The target is a small heat shock protein, a molecular chaperone from Saccharibacillus.

Target sequence: MFQQGPFGRHAEEIFDQMAKAFGGTFGEDFADKFRERALSFRTDIYEQDGRYYLEAELPGFDKEDIDIDYTASYLTIRAVRRDGKPQDDTRRIILSERRYGEFVRRFYLEDADREGIRALLKDGVLKLDIPKKDSPGSKRILIESEE

Starting minibinder sequence: SKSPEELAKEAEKIMEETEKAAEKREEDEEAKEMVYATVDMVRWILRKYMKMPNVKGMLKQLIRILKQLRDLAQAN

Structure prediction before any mutation:
């Protein structure tokens, strides 16, 4: 017999409670933006040979619209899609399903080496090659006393 | 009695505990995504609000809801 767990039901209720508490301050669609930002671009991550590899689907984004940061063991990918509307927009919109604005994903990745991260955007896919700081067979050499 | 900075640190601690608890759960991936989305929303709010004059009341409300989320993620 299928039984819906209390975790799933109550997690959605608490999200809605937080969204309601601040929706008047940040706008009517506040929660929708966050739900979509958290899940808006699909991402695969895997670990192999002391490295993390990430692939994110970001069709239609330019390199200048993407920001990548690694701080406090969190990898953050931020992508902005601007609507590009002309100043004198007289179009009669028949269907508008594209989302515009900021899309953010955050991933907890322990021991990544920020300085060694390489990124490539090709064919709408962002690929990251992320080395780990203490990969096997690699050790840091202290050159001077702790300064 | 707590300063805004102290409340923000408390909120950060609760968010970390919540993410840890959610990560340990073996099932309910959609529910885990909702937990992570809620935490992300709070982090964004903190970034936007820390300079606002009414920040203390906002932080207390955030912490109240965050504690509910943490308790939920830790249940079972």
């Amino acid at each position: 017999m299928f039984q819906q767990g209390p975790f799933g039901r109550h997690a959605e209720e608490i999200f809605d409670q937080m969204a309601k508490a601040f929706g008047g301050t940040f706008g009517e669609d506040f929660a929708d933006k966050f739900r979509e930002r958290a899940l808006s671009f699909r991402t695969d991550i895997y670990e192999q040979d002391g490295r993390y590899y990430l692939e994110a689907e970001l069709p239609g984004f330019d390199k200048e619209d993407i920001d990548i940061d690694y701080t406090a063991s969190y990898l953050t990918i931020r992508a902005v899609r601007r609507d590009g509307k002309p100043q004198d927009d007289t179009r009669r919109i028949i269907l508008s399903e594209r989302r515009y604005g900021e899309f953010v994903r955050r991933f907890y990745l322990e021991d990544a080496d920020r300085e060694g991260i390489r990124a490539l955007l090709k064919d709408g896919v962002l690929k990251l090659d992320i080395p780990k700081k203490d990969s096997p067979g690699s050790k840091r050499i202290l050159i001077e006393s702790e300064e | 009695s707590k300063s805004p900075e102290e409340l923000a640190k408390e909120a950060e601690k609760i968010m970390e505990e919540t993410e840890k608890a959610a990560e340990k759960r073996e099932e309910d991936e959609e529910a885990k995504e909702m937990v992570y989305a809620t935490v992300d929303m709070v982090r964004w709010i903190l970034r936007k609000y820390m300079k606002m004059p009414n920040v203390k009341g906002m932080l207390k409300q955030l912490i109240r809801i965050l504690k509910q989320l943490r308790d939920l993620a830790q249940a079972n």

All structures and effects on binding described here are computed from a model of the interface, and none is measured.

The first step is Thr38Val/Met41Val, a form predicted to perform worse against the target than the starting design, which remains the current lead. In the binder's second helix, Thr38 meets target Phe15 and Met18, while Met41 reaches these as well as Ala19, Phe30 and Phe34. The variant cannot be placed reliably on the target. Valine may be too short to replace methionine, but the two edits are not tested separately.

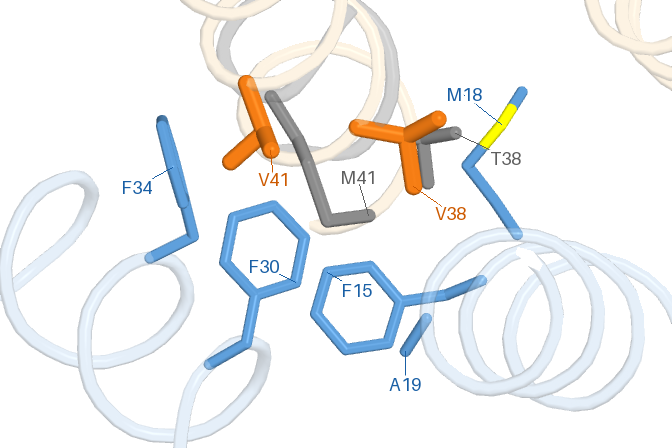
Thr38Val/Met41Val overlaid on the earlier pose, with old side chains in gray, new ones in orange and target residues, including Phe15, Met18 and Phe34, in blue. In every panel, a dashed line is a polar contact in that particular model; the text goes by what most predictions agree on, which may be fewer bonds.

Introducing Ala37Asn/Asp40Glu into the binder sharply lowers its predicted affinity. In the current lead, Ala37 rests against target Phe15 and Asp40, a turn further along the second helix, grazes target Phe34. The variant's binding arrangement is uncertain. A polar amide may be costly beside an aromatic ring, although the longer acid could also contribute.

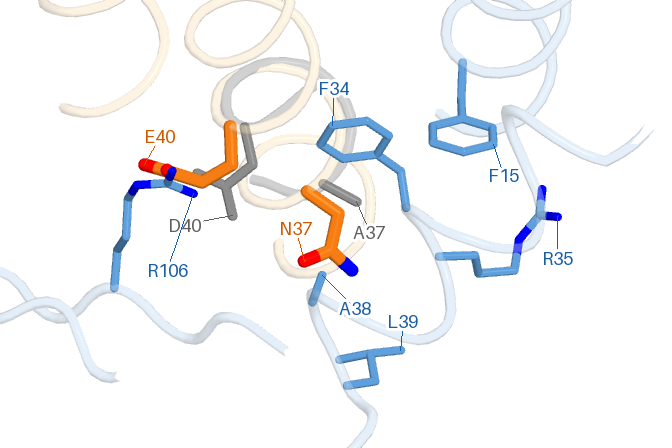
Ala37Asn/Asp40Glu overlaid on the earlier pose, near target Phe15, Phe34 and Ala38.

If Leu72Met is introduced, binding is expected to weaken greatly. Leu72, in the binder's third helix, nestles among target Phe7, His10, Ala11 and Ile14. Methionine is also hydrophobic, though unbranched and more flexible. With no dependable model of this complex, the contacts cannot explain so large a loss.

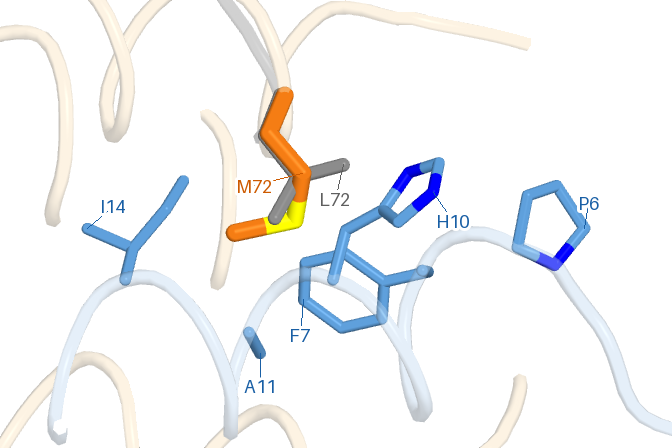
Leu72Met superimposed on the earlier pose, among target Phe7, His10, Ala11 and Ile14.

In the Ala37Met variant, predicted recognition of the target is poorer than in the current lead. The small methyl group facing target Phe15 gives way to a long side chain whose contacts cannot be assigned with confidence. Since both variants that enlarge binder position 37 lose ground, one polar and one nonpolar, space there may be limited.

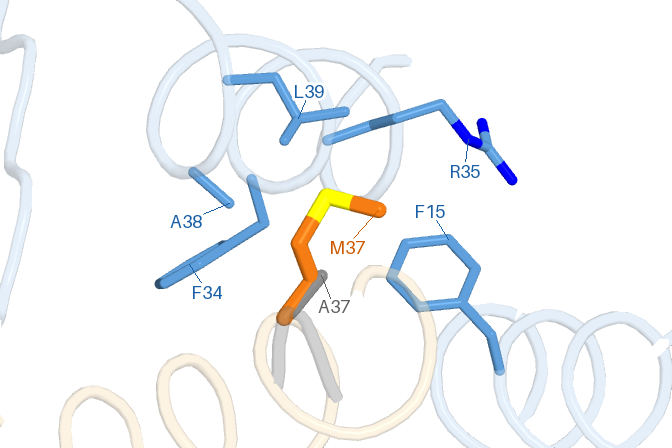
Ala37Met overlaid on the earlier pose, beside target Phe15, Phe34 and Leu39.

For Leu72Trp, the computed call is much weaker binding than in the current lead. No trustworthy placement emerges, but the bulky indole may not fit where leucine lies between target Phe7 and Ile14. Bulk alone would not account for the methionine result, so the starting design may depend on leucine's particular shape.

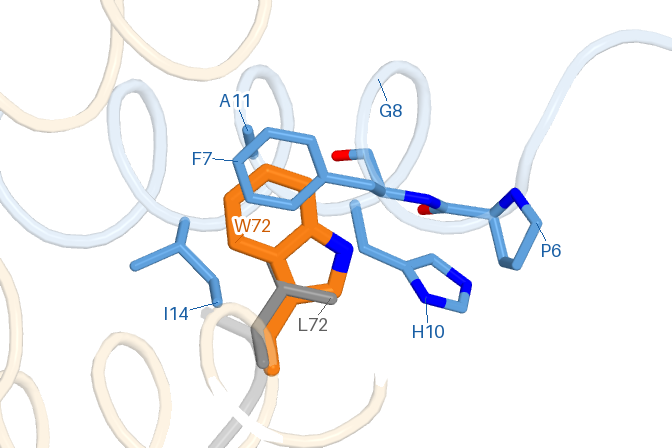
Leu72Trp superimposed on the earlier pose, with target Phe7, His10 and Ile14.

Upon the Ile65Val edit, the complex is predicted to form less readily. Ile65, in the binder's third helix, lies against target Gln17 and Met18. Valine keeps the branching but is a carbon smaller and may cover this surface less fully, though the variant's geometry is too uncertain to confirm it.

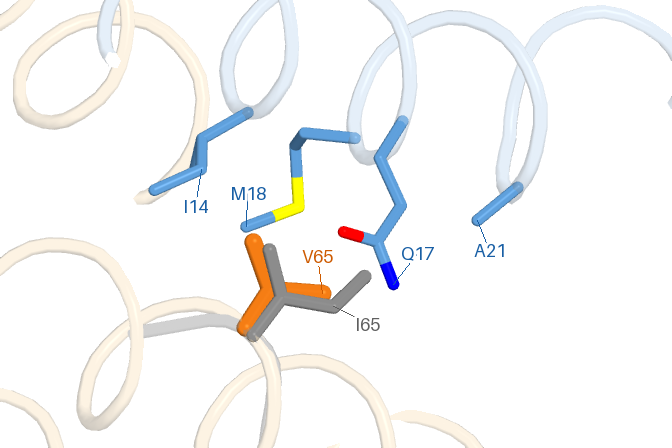
Ile65Val overlaid on the earlier pose, facing target Gln17 and Met18.

Against the target, the Leu62Phe form is modelled to perform worse than the current lead. Leu62, also in the third helix, touches target Met18 and Phe22. A rigid ring could crowd a patch that other binder side chains already occupy, but its position cannot be established.

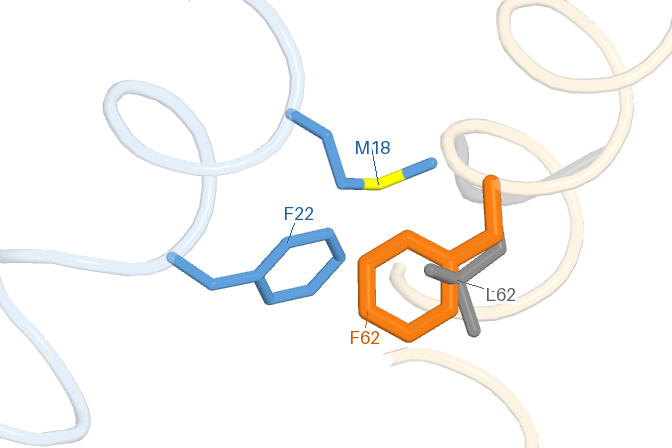
Leu62Phe superimposed on the earlier pose, next to target Met18 and Phe22.

Introducing Tyr49Leu raises the binder's predicted affinity, and this variant becomes the current lead. Leucine keeps the contact that tyrosine makes from the second helix to target Phe26. Elsewhere, binder Lys48 gains contact with target Phe26, Ile45 with target Met18 and Asp40 with target Arg37, while Ala37 leaves target Phe15. The smaller, wholly nonpolar side chain may let the helix settle more closely against the target.

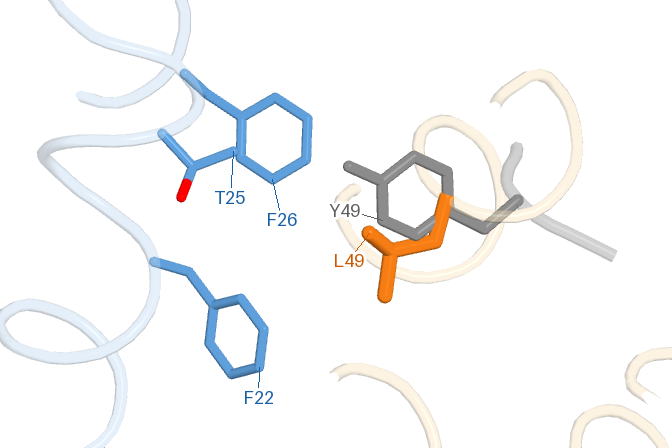
Tyr49Leu with target Phe22, Thr25 and Phe26.

If Thr38Trp/Ala73Leu is added, binding is expected to weaken severely. Trp38 retains threonine's contacts with target Phe15 and Met18 and adds Ile14, while Leu73 in the third helix engages target Phe7, which alanine only skims. Binder Asp40 gains a salt bridge to target Lys33. However, binder Met34 trades target Phe15 for Phe2 and Phe7, and the binder's loop residues Arg25 and Asp28 lose Phe7. The added bulk may displace more useful packing, though neither edit can be blamed alone.

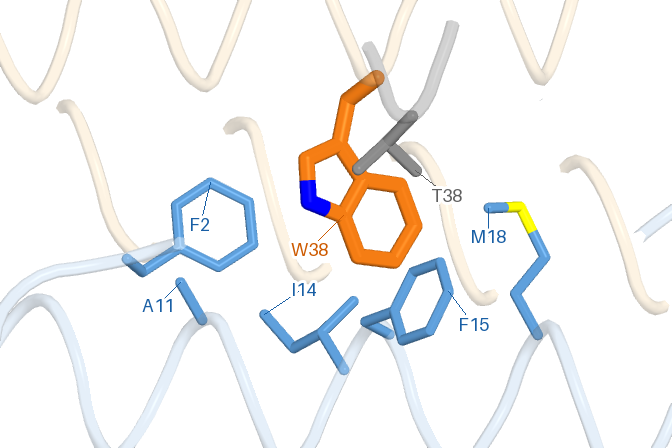
Thr38Trp with target Ile14, Phe15 and Met18.

In the Gln61Glu variant, modelled recognition is poorer than in the current lead. Both side chains lean on target Phe22 from the third helix, but the binder shifts. Its Arg64 gains a hydrogen bond to target Gln17, while its Asp28 and Ile45 lose target Phe7 and Phe26, respectively. The cost may lie in this rearrangement more than in the new charge itself.

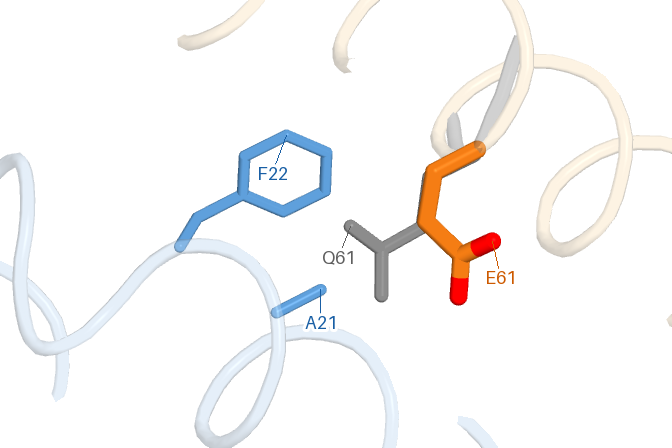
Gln61Glu near target Ala21 and Phe22, with the old binder overlaid on the new pose.

For Glu33Gln, the computed call is improved binding, and the edit joins Tyr49Leu in the current lead. Glu33, in the binder's second helix, forms salt bridges with target Arg37 and Arg105, whereas the neutral glutamine rests on target Ala38. Binder Asp40 also loses its packing against target Arg37. These contacts do not readily explain the gain, though an amide may be cheaper to shield from water than a carboxylate.

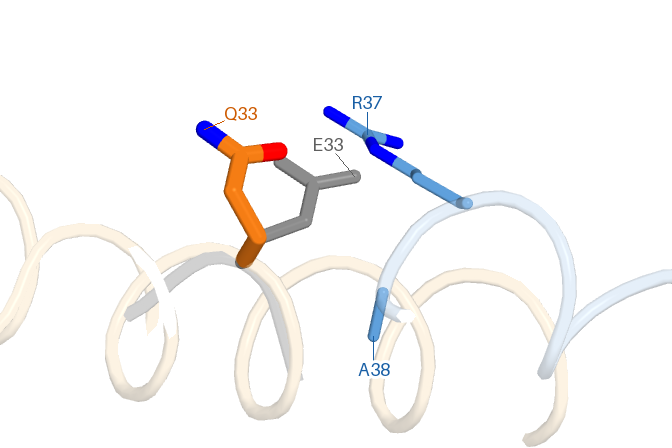
Glu33Gln near target Arg37 and Ala38, with the old binder overlaid on the new pose.

Upon Val42Gly/Gln61Glu, the complex is predicted to form more readily, and both edits are carried forward. Val42 in the second helix presses on target Met18, which glycine hardly reaches, while Glu61 makes fuller contact with target Phe22 than glutamine does in this background. Binder Thr38 and Leu66 gain contact with Met18, and binder Glu27 replaces Asp28 against target Phe7. Removing the valine side chain may let its neighbours close around Met18. Gln61Glu is unfavorable in the earlier step, but Glu33Gln is now present too, so glycine cannot take sole credit.

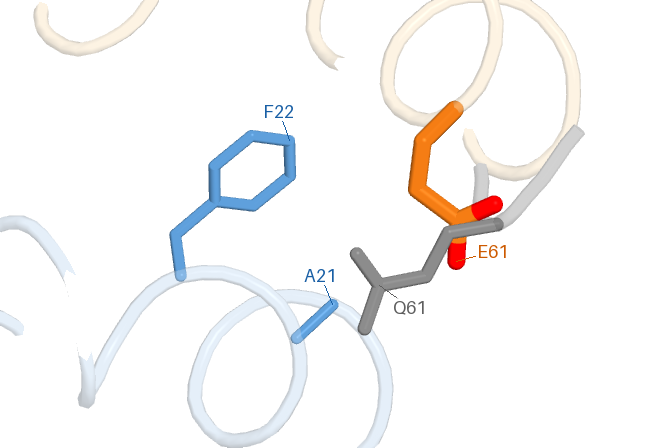
Gln61Glu with target Ala21 and Phe22.

Against the target, the Met34Leu form is predicted to perform on a par with the current lead, and it is not retained. At this second-helix position, leucine preserves methionine's contacts with target Ala11, Glu12 and Phe15 and exchanges Ala38 for Phe2. Binder Gln33 also loses target Ala38. An aliphatic side chain of similar size appears to be an adequate substitute.

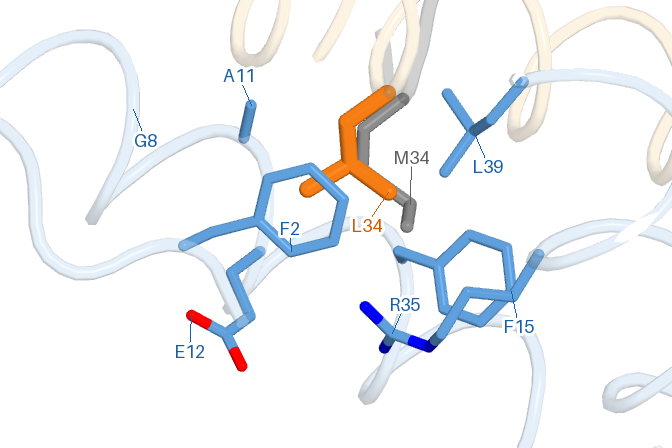
Met34Leu with target Phe2, Ala11, Glu12 and Phe15.

Introducing Leu72Met into the current lead keeps its predicted affinity about the same, and leucine stays. Methionine meets the same target residues, Phe7, His10, Ala11 and Ile14, although binder Gln33 parts from target Ala38. The same edit is very costly in the starting design, which suggests that an interface better seated elsewhere can absorb a change of shape here.

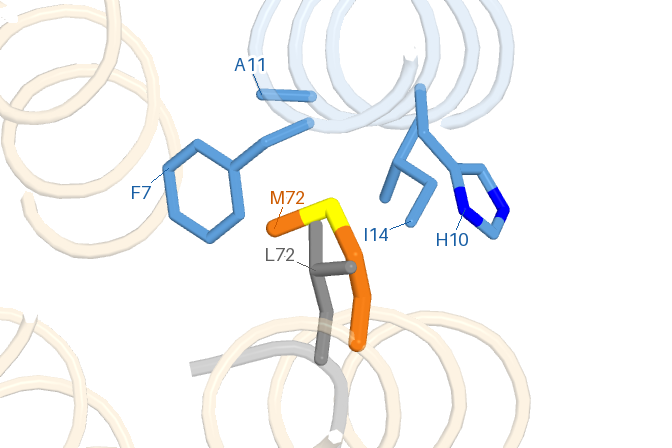
Leu72Met with target Phe7, His10, Ala11 and Ile14.

If Met34Phe is introduced, binding is expected to weaken. The ring keeps methionine's contacts with target Ala11, Glu12, Phe15 and Ala38 and adds Leu39. Binder Asp28 and Lys32 replace Glu27 against target Phe7, and binder Ala37 regains target Phe15. The broader contact does not explain the loss, but a rigid ring may fit less comfortably than methionine or leucine.

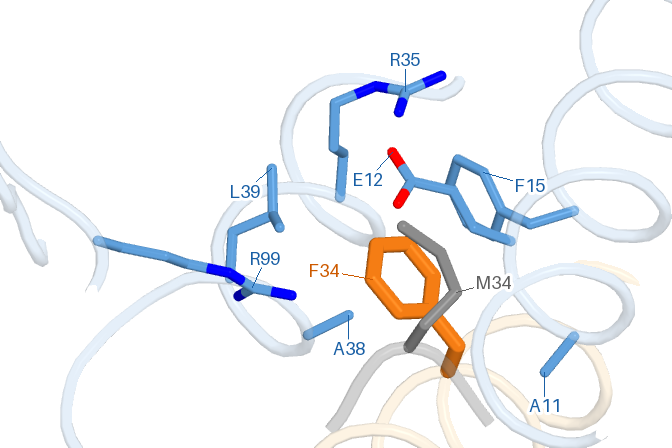
Met34Phe with target Ala11, Glu12, Phe15, Ala38 and Leu39.

In the Ile65Trp variant, predicted recognition is about equal to that of the current lead, which stays unchanged. Tryptophan lies against target Gln17 and Met18 as isoleucine does, but binder Ile45 and Leu62 lose Met18, and binder Gln33 loses target Ala38. The large ring may compensate for the packing its neighbours give up, with no net benefit.

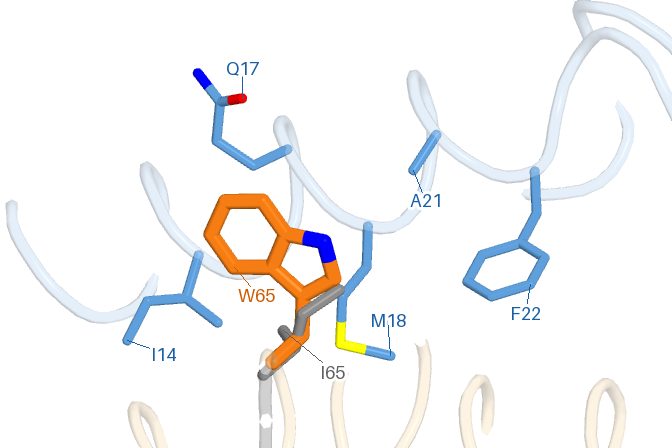
Ile65Trp with target Ile14, Gln17, Met18 and Phe22.

The best design in the series carries Glu33Gln/Val42Gly/Tyr49Leu/Gln61Glu. Its interface is modelled with confidence, and it is predicted to bind far better than the starting design.

Final sequence: SKSPEELAKEAEKIMEETEKAAEKREEDEEAKQMVYATVDMGRWILRKLMKMPNVKGMLKELIRILKQLRDLAQAN

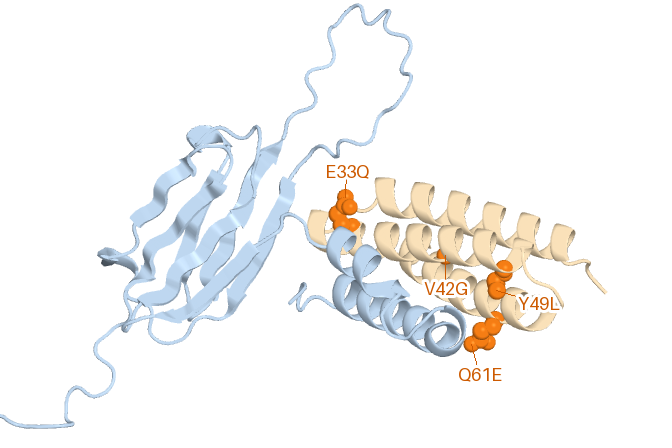
The final complex, with the target in pale blue, the binder in pale orange and side chains that differ from the start as orange spheres.

The predictions favor a binder that lays two helices along the target's phenylalanine-rich surface. On the second helix, Met34 and Thr38 cover target Phe15, while Met41, Trp44 and Ile45 together span target Met18, Phe22, Phe26, Phe30 and Phe34. On the third, Leu62, Ile65 and Leu66 gather around target Met18, Leu69 meets target Ile14, and Leu72 lies between target Phe7 and Ile14. Binder Asp40 supplements this largely hydrophobic interface with a salt bridge to target Arg37 in the final model.

Within the binder, the favored choices are methionine or leucine at 34, a small alanine at 37, leucine over tyrosine at 49 and neutral glutamine over glutamate at 33. Position 65 appears to need at least isoleucine's size, and leucine is the safest choice at 72. Glycine at 42 and glutamate at 61 are supported only as a pair. The predictions argue against phenylalanine at 34 or 62, tryptophan at 72, paired valines at 38 and 41, and added bulk at 38 and 73 together. Overall, they reward side chains that fit alongside their neighbours over those that simply touch more of the target.